# Substitutions in a minibinder against a LACTB2 winged helix protein

Target, a LACTB2 winged helix domain-containing protein from Rhodobacterales (possibly one domain of it): MQEKSIINALLHVRAQIIRDRLDGLDHVNALLVARGVVPEAQHVPRKLAQRRDTARLALDALRSGPKRSSEVAAHAMAAAGLSEQKAKAIMYQALYNLHRRGLVAQDGKVWRLSSDKVAA

Starting binder, 94 residues: SLLRILKRILEFLRRLSEEMPNNERIRRFISVLERLIEAYENNPDDESILEAIEEFIIAVKVYIFKMPLDGEDGGMSEEAIEIREEFIEFLMDI

The site is mostly helical, with the target's aromatic Y92 and Y96 among polar residues such as Q85, K88, Q93 and R100, and a strand bearing W111 alongside. The binder meets it with helices 3 and 4. All structures and changes in binding described here are computed, and none is measured.

Each mutant is built on and compared with the baseline, the best design up to that point. Substitutions always refer to the binder.

## P68W/D93Q/I94Q

Binder P68, in helix 3, rests against target Y96, while D93 and I94 at the C-terminus have no lasting contact. The mutant is far more likely to bind, by the model, and becomes the baseline.

W68 spreads across target L95, Y96, H99 and W111, and binder E89 gains a hydrogen bond to Y96. Neither glutamine engages steadily. The broad indole ring plausibly covers surface that proline cannot reach, although the substitutions are not tested separately.

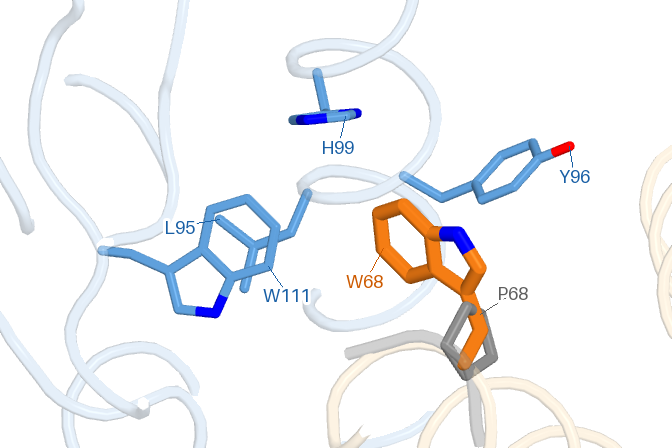
P68W with target L95, Y96, H99 and W111, showing the old side chain in gray, the new in orange and the target's residues in blue. Throughout, dashed lines are the polar contacts of just the one model drawn; the description keeps to bonds found in a majority of the models.

## K66R/L69F/I88R

In helix 3, binder K66 lies against target Y92, and L69 contacts Y92, L95 and W111 while its backbone hydrogen-bonds to Q106. Binder I88, in helix 4, touches target Y96. The result is a predicted loss, so the baseline stays.

R66 only grazes Y92, and F69 has no stable partner. R88 still reaches Y96, but binder W68 and E89 lose their contact and hydrogen bond with it. Binder M67 picks up W111. The end of helix 3 seems to sit differently, and no single substitution can be blamed.

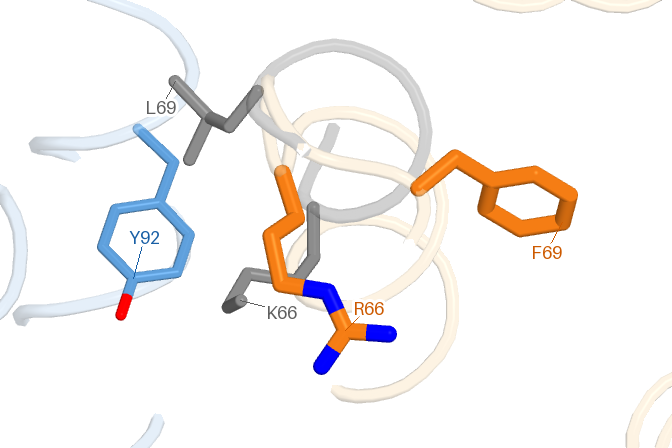
L69F and K66R with target Y92, the old binder overlaid on the new pose.

## I88V

This substitution removes one carbon from binder I88, which touches target Y96. It is predicted to destabilize the complex greatly and is dropped.

V88 keeps the Y96 contact. Binder L69 loses target L95, while the backbone of binder M92 gains a hydrogen bond to target Q93. These small changes do not explain so large an effect.

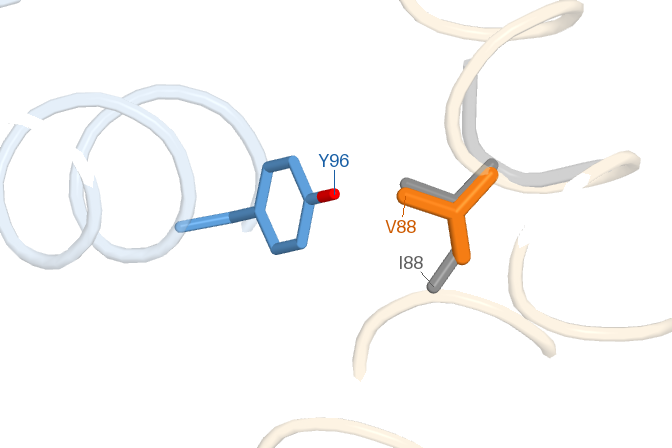
I88V with target Y96, the old binder overlaid on the new pose.

## L69F

Binder L69, which sits among target Y92, L95 and W111 and bonds to Q106 through its backbone, now changes alone. This brings a predicted gain, and F69 is carried forward.

F69 retains those interactions and adds target S69. A larger, flat side chain probably fills this aromatic-lined patch better. The earlier predicted loss with F69 therefore seems to depend on the arginines introduced with it.

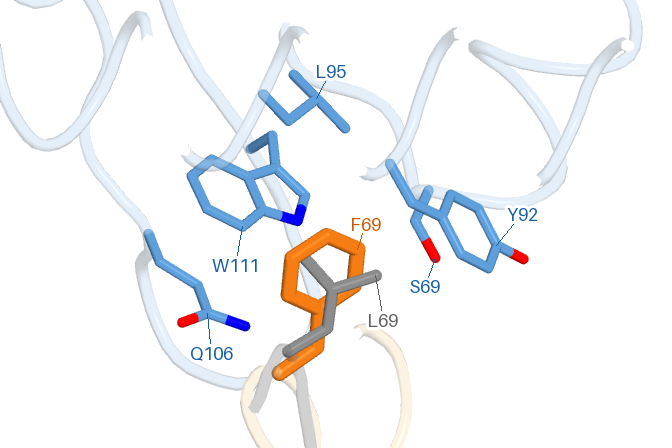
L69F with target S69, Y92, L95, Q106 and W111.

## K61V/K66H/F69N

Binder K61 hydrogen-bonds to target Q93, K66 leans on Y92, and F69 occupies the patch around L95 and W111. By the model, the mutant is much less likely to bind, and it is set aside.

No reliable placement on the target emerges, so new contacts cannot be read. Valine cannot make the lysine's side-chain hydrogen bond, and asparagine is small and polar for a hydrophobic patch. Either could contribute, as could H66.

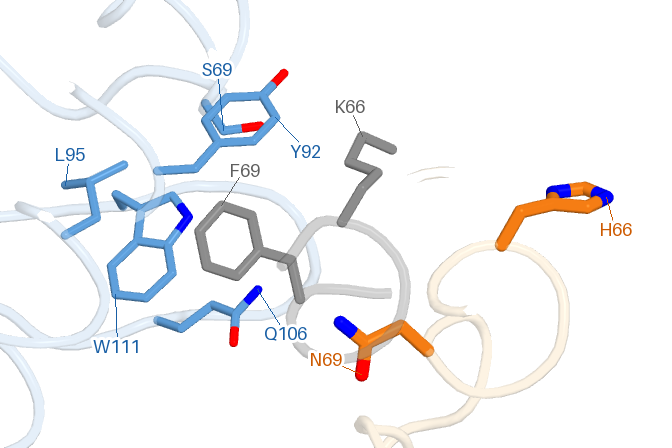
F69N and K66H overlaid on the earlier pose, with target S69, Y92, L95, Q106 and W111.

## M92A

Binder M92, in helix 4, lies along target Q93, Y96 and N97. Predicted binding is essentially unchanged, and the baseline keeps methionine.

A92 still touches Y96 and hydrogen-bonds to target Q93 through its backbone. Binder E89 gains packing against R100, while V62 loses target Y92. The long methionine side chain appears dispensable.

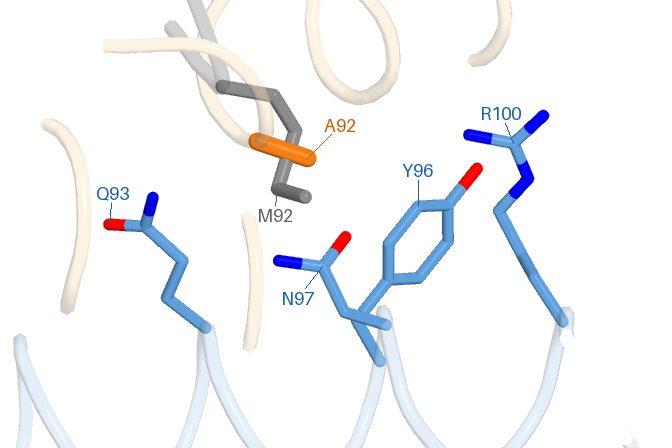
M92A with target Q93, Y96, N97 and R100.

## D45Y/I88A/M92A

Binder D45 is a loop residue with no steady partner. I88 and M92 both touch target Y96, with M92 also reaching Q93 and N97. Together the substitutions are predicted to stabilize the complex, and all three enter the baseline.

Y45 stays off the target. Both alanines contact Y96, the A92 backbone bonds to target Q93, and binder W68 loses W111. Small, helix-favoring residues may let helix 4 settle against Y96. Size alone cannot be the explanation, given the large predicted loss with valine at 88.

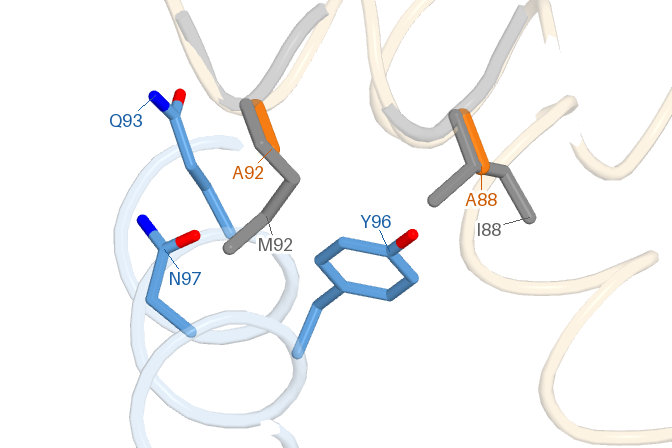
M92A and I88A with target Q93, Y96 and N97, the old binder overlaid on the new pose.

## F65W

Binder F65 sits in helix 3 against target Y92, Q93 and Y96. Tryptophan here gives a large predicted loss and is not kept.

W65 touches the same residues, but the binder shifts and its E54 loses a salt bridge to target K86. The space seems to fit phenylalanine closely, so a larger ring may displace the helix.

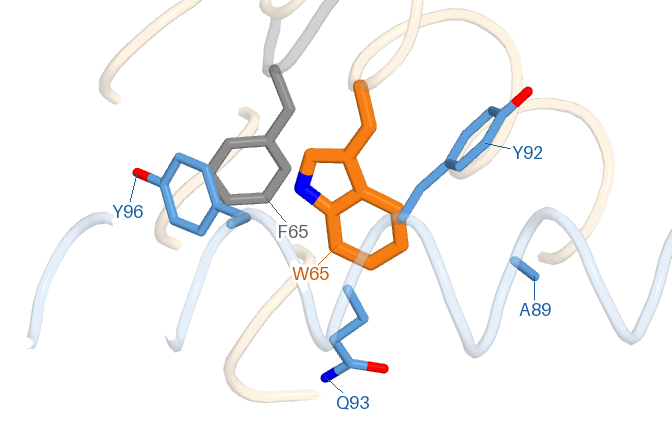
F65W with target A89, Y92, Q93 and Y96.

## K61T/V62F/E89D

Binder K61 bonds to target Q93, and V62 nestles among K88, A89 and Y92. Binder E89 hydrogen-bonds to Y96 and forms a salt bridge with R100. The model makes this mutant far less likely to bind, leaving the baseline in place.

The binder's position becomes uncertain. Phenylalanine may crowd the valine's space, and the shorter threonine and aspartate may fall short of their partners, but these effects cannot be separated.

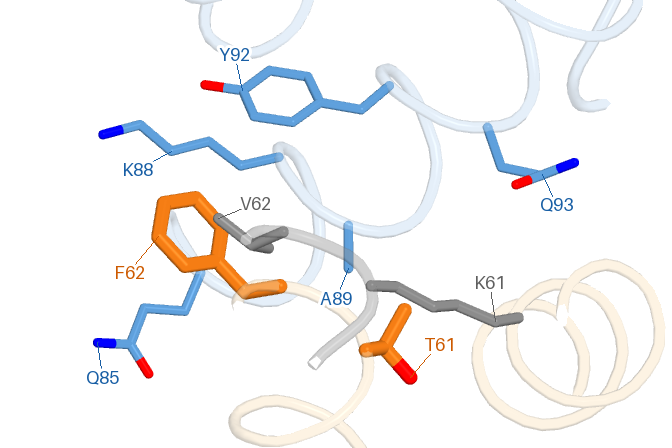
V62F and K61T with target Q85, K88, A89, Y92 and Q93.

## E51S/F65N/E89Q

Binder E51 has no regular target contact, F65 lies against target Y92, Q93 and Y96, and E89 pairs with Y96 and R100. A large predicted loss follows, and the mutant is discarded.

The model cannot place it with confidence. Likely causes are the missing ring at 65 and the missing negative charge opposite R100, in unknown proportion.

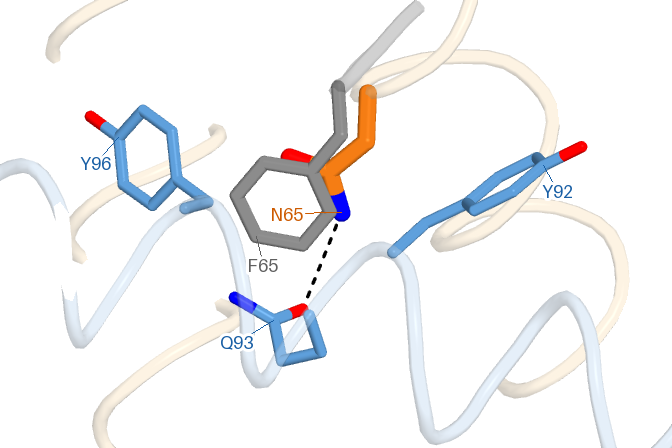
F65N with target Y92, Q93 and Y96.

## F65G

Here the binder side chain that meets target Y92, Q93 and Y96 is removed altogether. This is predicted to destabilize the complex severely, so F65 stays.

No dependable pose remains. Glycine presumably leaves a cavity and may also loosen helix 3. Together with F65W, this suggests that the position needs a ring of a particular size.

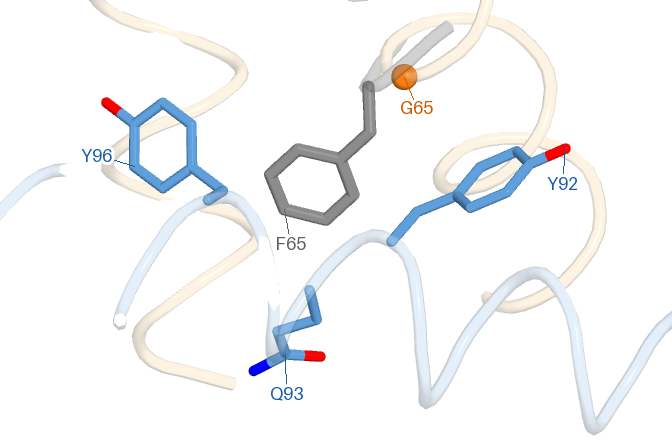
F65G overlaid on the earlier pose, with target Y92, Q93 and Y96.

## Y45D

Binder Y45, which has no persistent target contact, reverts to aspartate. The mutant is about as likely to bind, by the model, and the baseline retains Y45.

D45 also stays clear of the target, though the salt bridge from binder E54 to target K86 disappears. The predicted gain from D45Y/I88A/M92A thus probably comes from I88A, alone or in partnership with M92A.

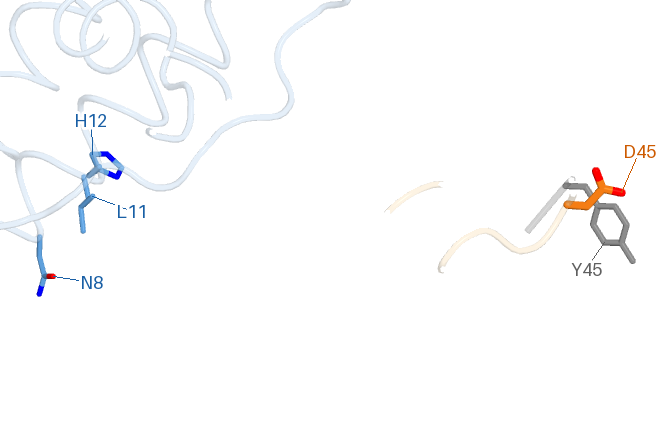
Y45D with target N8, L11 and H12.

## E47P/E89K/L91Y

Binder E47 makes no steady contact, E89 engages target Y96 and R100, and L91 brushes target Q93. The combination yields a large predicted loss and is not adopted.

K89 only skims Y96 and R100, while P47 and Y91 make marginal contact with target E40 and Q93, respectively. The binder moves: its K61 gains target A89, I58 loses it, and E54 parts from K86. Repulsion between K89 and R100 is a plausible cause, though proline may also disturb helix 3.

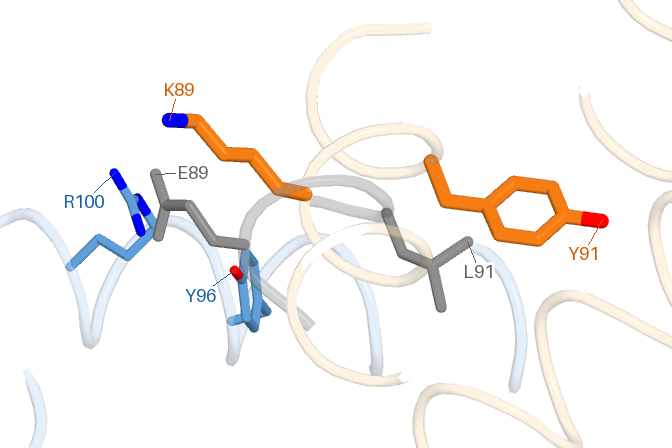
E89K and L91Y with target Y96 and R100.

## W68F/A88W/Q94W

Binder W68 covers target Y96 and H99, A88 touches Y96, and Q94 lightly meets target R51 and Q93. These substitutions make binding much less likely in the model, and the baseline is unchanged.

F68 has no lasting contact, W88 touches Y96, and W94 grazes target R46 and Q93. The binder shifts, separating its I58, V62 and F65 from target A89, Y92 and Y96, respectively. Bulk at 88 may wedge the surfaces apart, and the smaller ring at 68 may add to the problem.

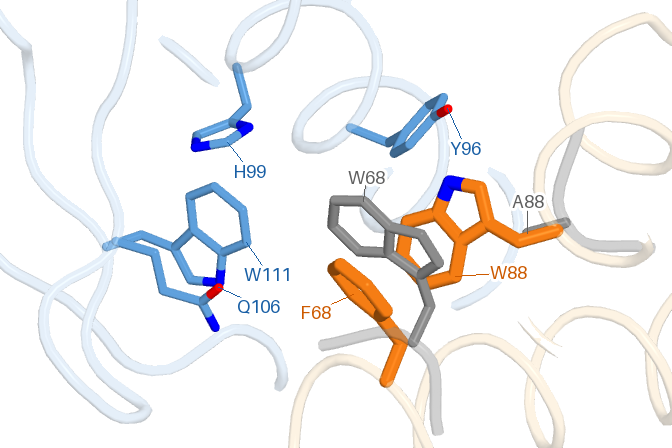
W68F and A88W with target Y96, H99, Q106 and W111.

## A92Y

Binder A92 touches target Y96 and bonds to target Q93 through its backbone. With tyrosine, the complex is predicted to be less stable, so alanine remains.

The new tyrosine keeps both interactions, hydrogen-bonds to target R51 and N97, and lies against N97 and R100. On helix 3, however, binder E54 loses target K86 and I58 loses A89. The added contacts may come at the expense of that helix's fit.

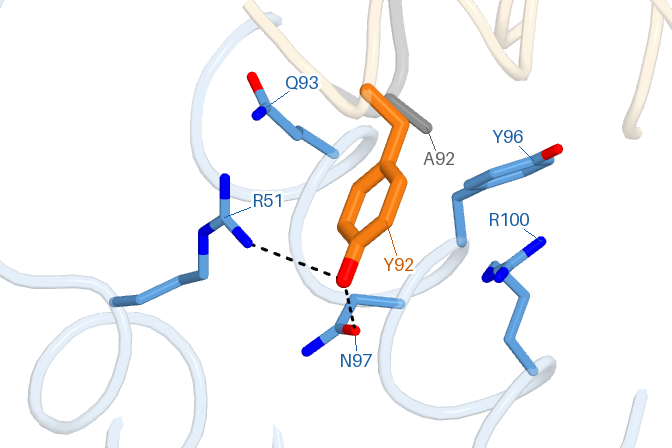
A92Y with target R51, Q93, Y96, N97 and R100.

## E24K/Y40F/E82R

Binder E24 and Y40, in helix 2, and E82, in helix 4, have no sustained target contacts. There is no appreciable predicted change, and the baseline stands.

The new residues also stay off the target, which probably explains why even charge reversals are tolerated.

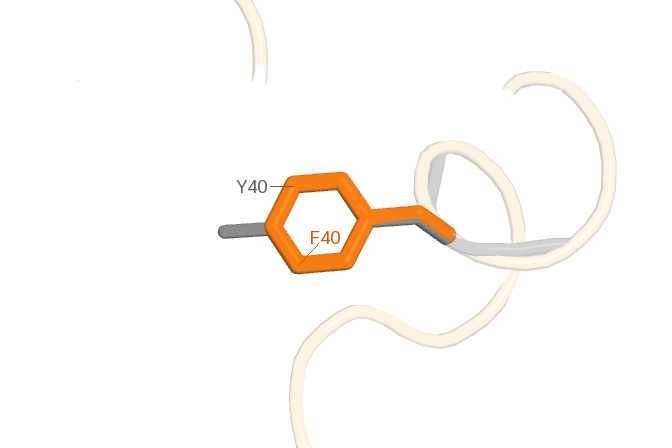
Y40F, the old binder overlaid on the new pose, with no target residue close enough to draw.

## The resulting design

The best design overall is D45Y/P68W/L69F/I88A/M92A/D93Q/I94Q. It has a confidently modelled interface and is predicted to be far more likely to bind than the starting binder.

Final sequence: SLLRILKRILEFLRRLSEEMPNNERIRRFISVLERLIEAYENNPYDESILEAIEEFIIAVKVYIFKMWFDGEDGGMSEEAIEIREEFAEFLAQQ

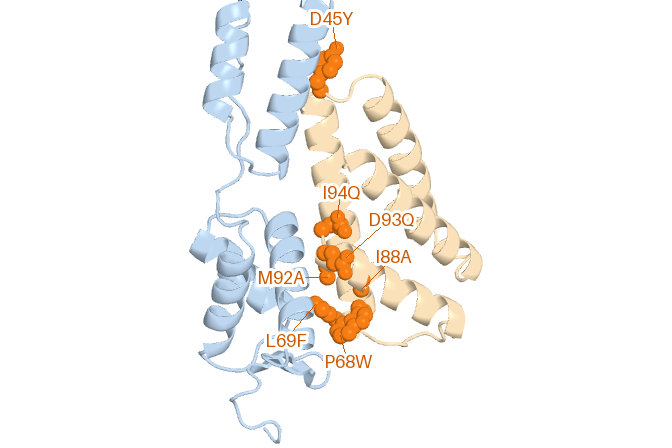
The final complex, with the target pale blue, the binder pale orange and side chains that differ from the start as orange spheres.

## What this target wants

The predictions favor aromatic side chains on binder helix 3. F65 fits against target Y92, Q93 and Y96, W68 covers Y96 and H99, and F69 fills the patch formed by S69, Y92, L95 and W111. Binder I58 and V62 extend this hydrophobic face toward target A89.

On helix 4, they favor alanines at 88 and 92 beside target Y96, with glutamate at 89 pairing with Y96 and R100. Binder E54 and K61 add polar links to target K86 and Q93. The support for E89, K61 and V62 comes only from combined mutants.

The predictions argue against enlarging or removing the ring at binder position 65, against valine at 88 and against tyrosine at 92. Less certainly, they disfavor bulky residues at 62 or 88, a small polar residue at 69, and shortening, neutralizing or reversing the charged side chain at 89. Positions 24, 40, 45 and 82 appear tolerant of the substitutions tried.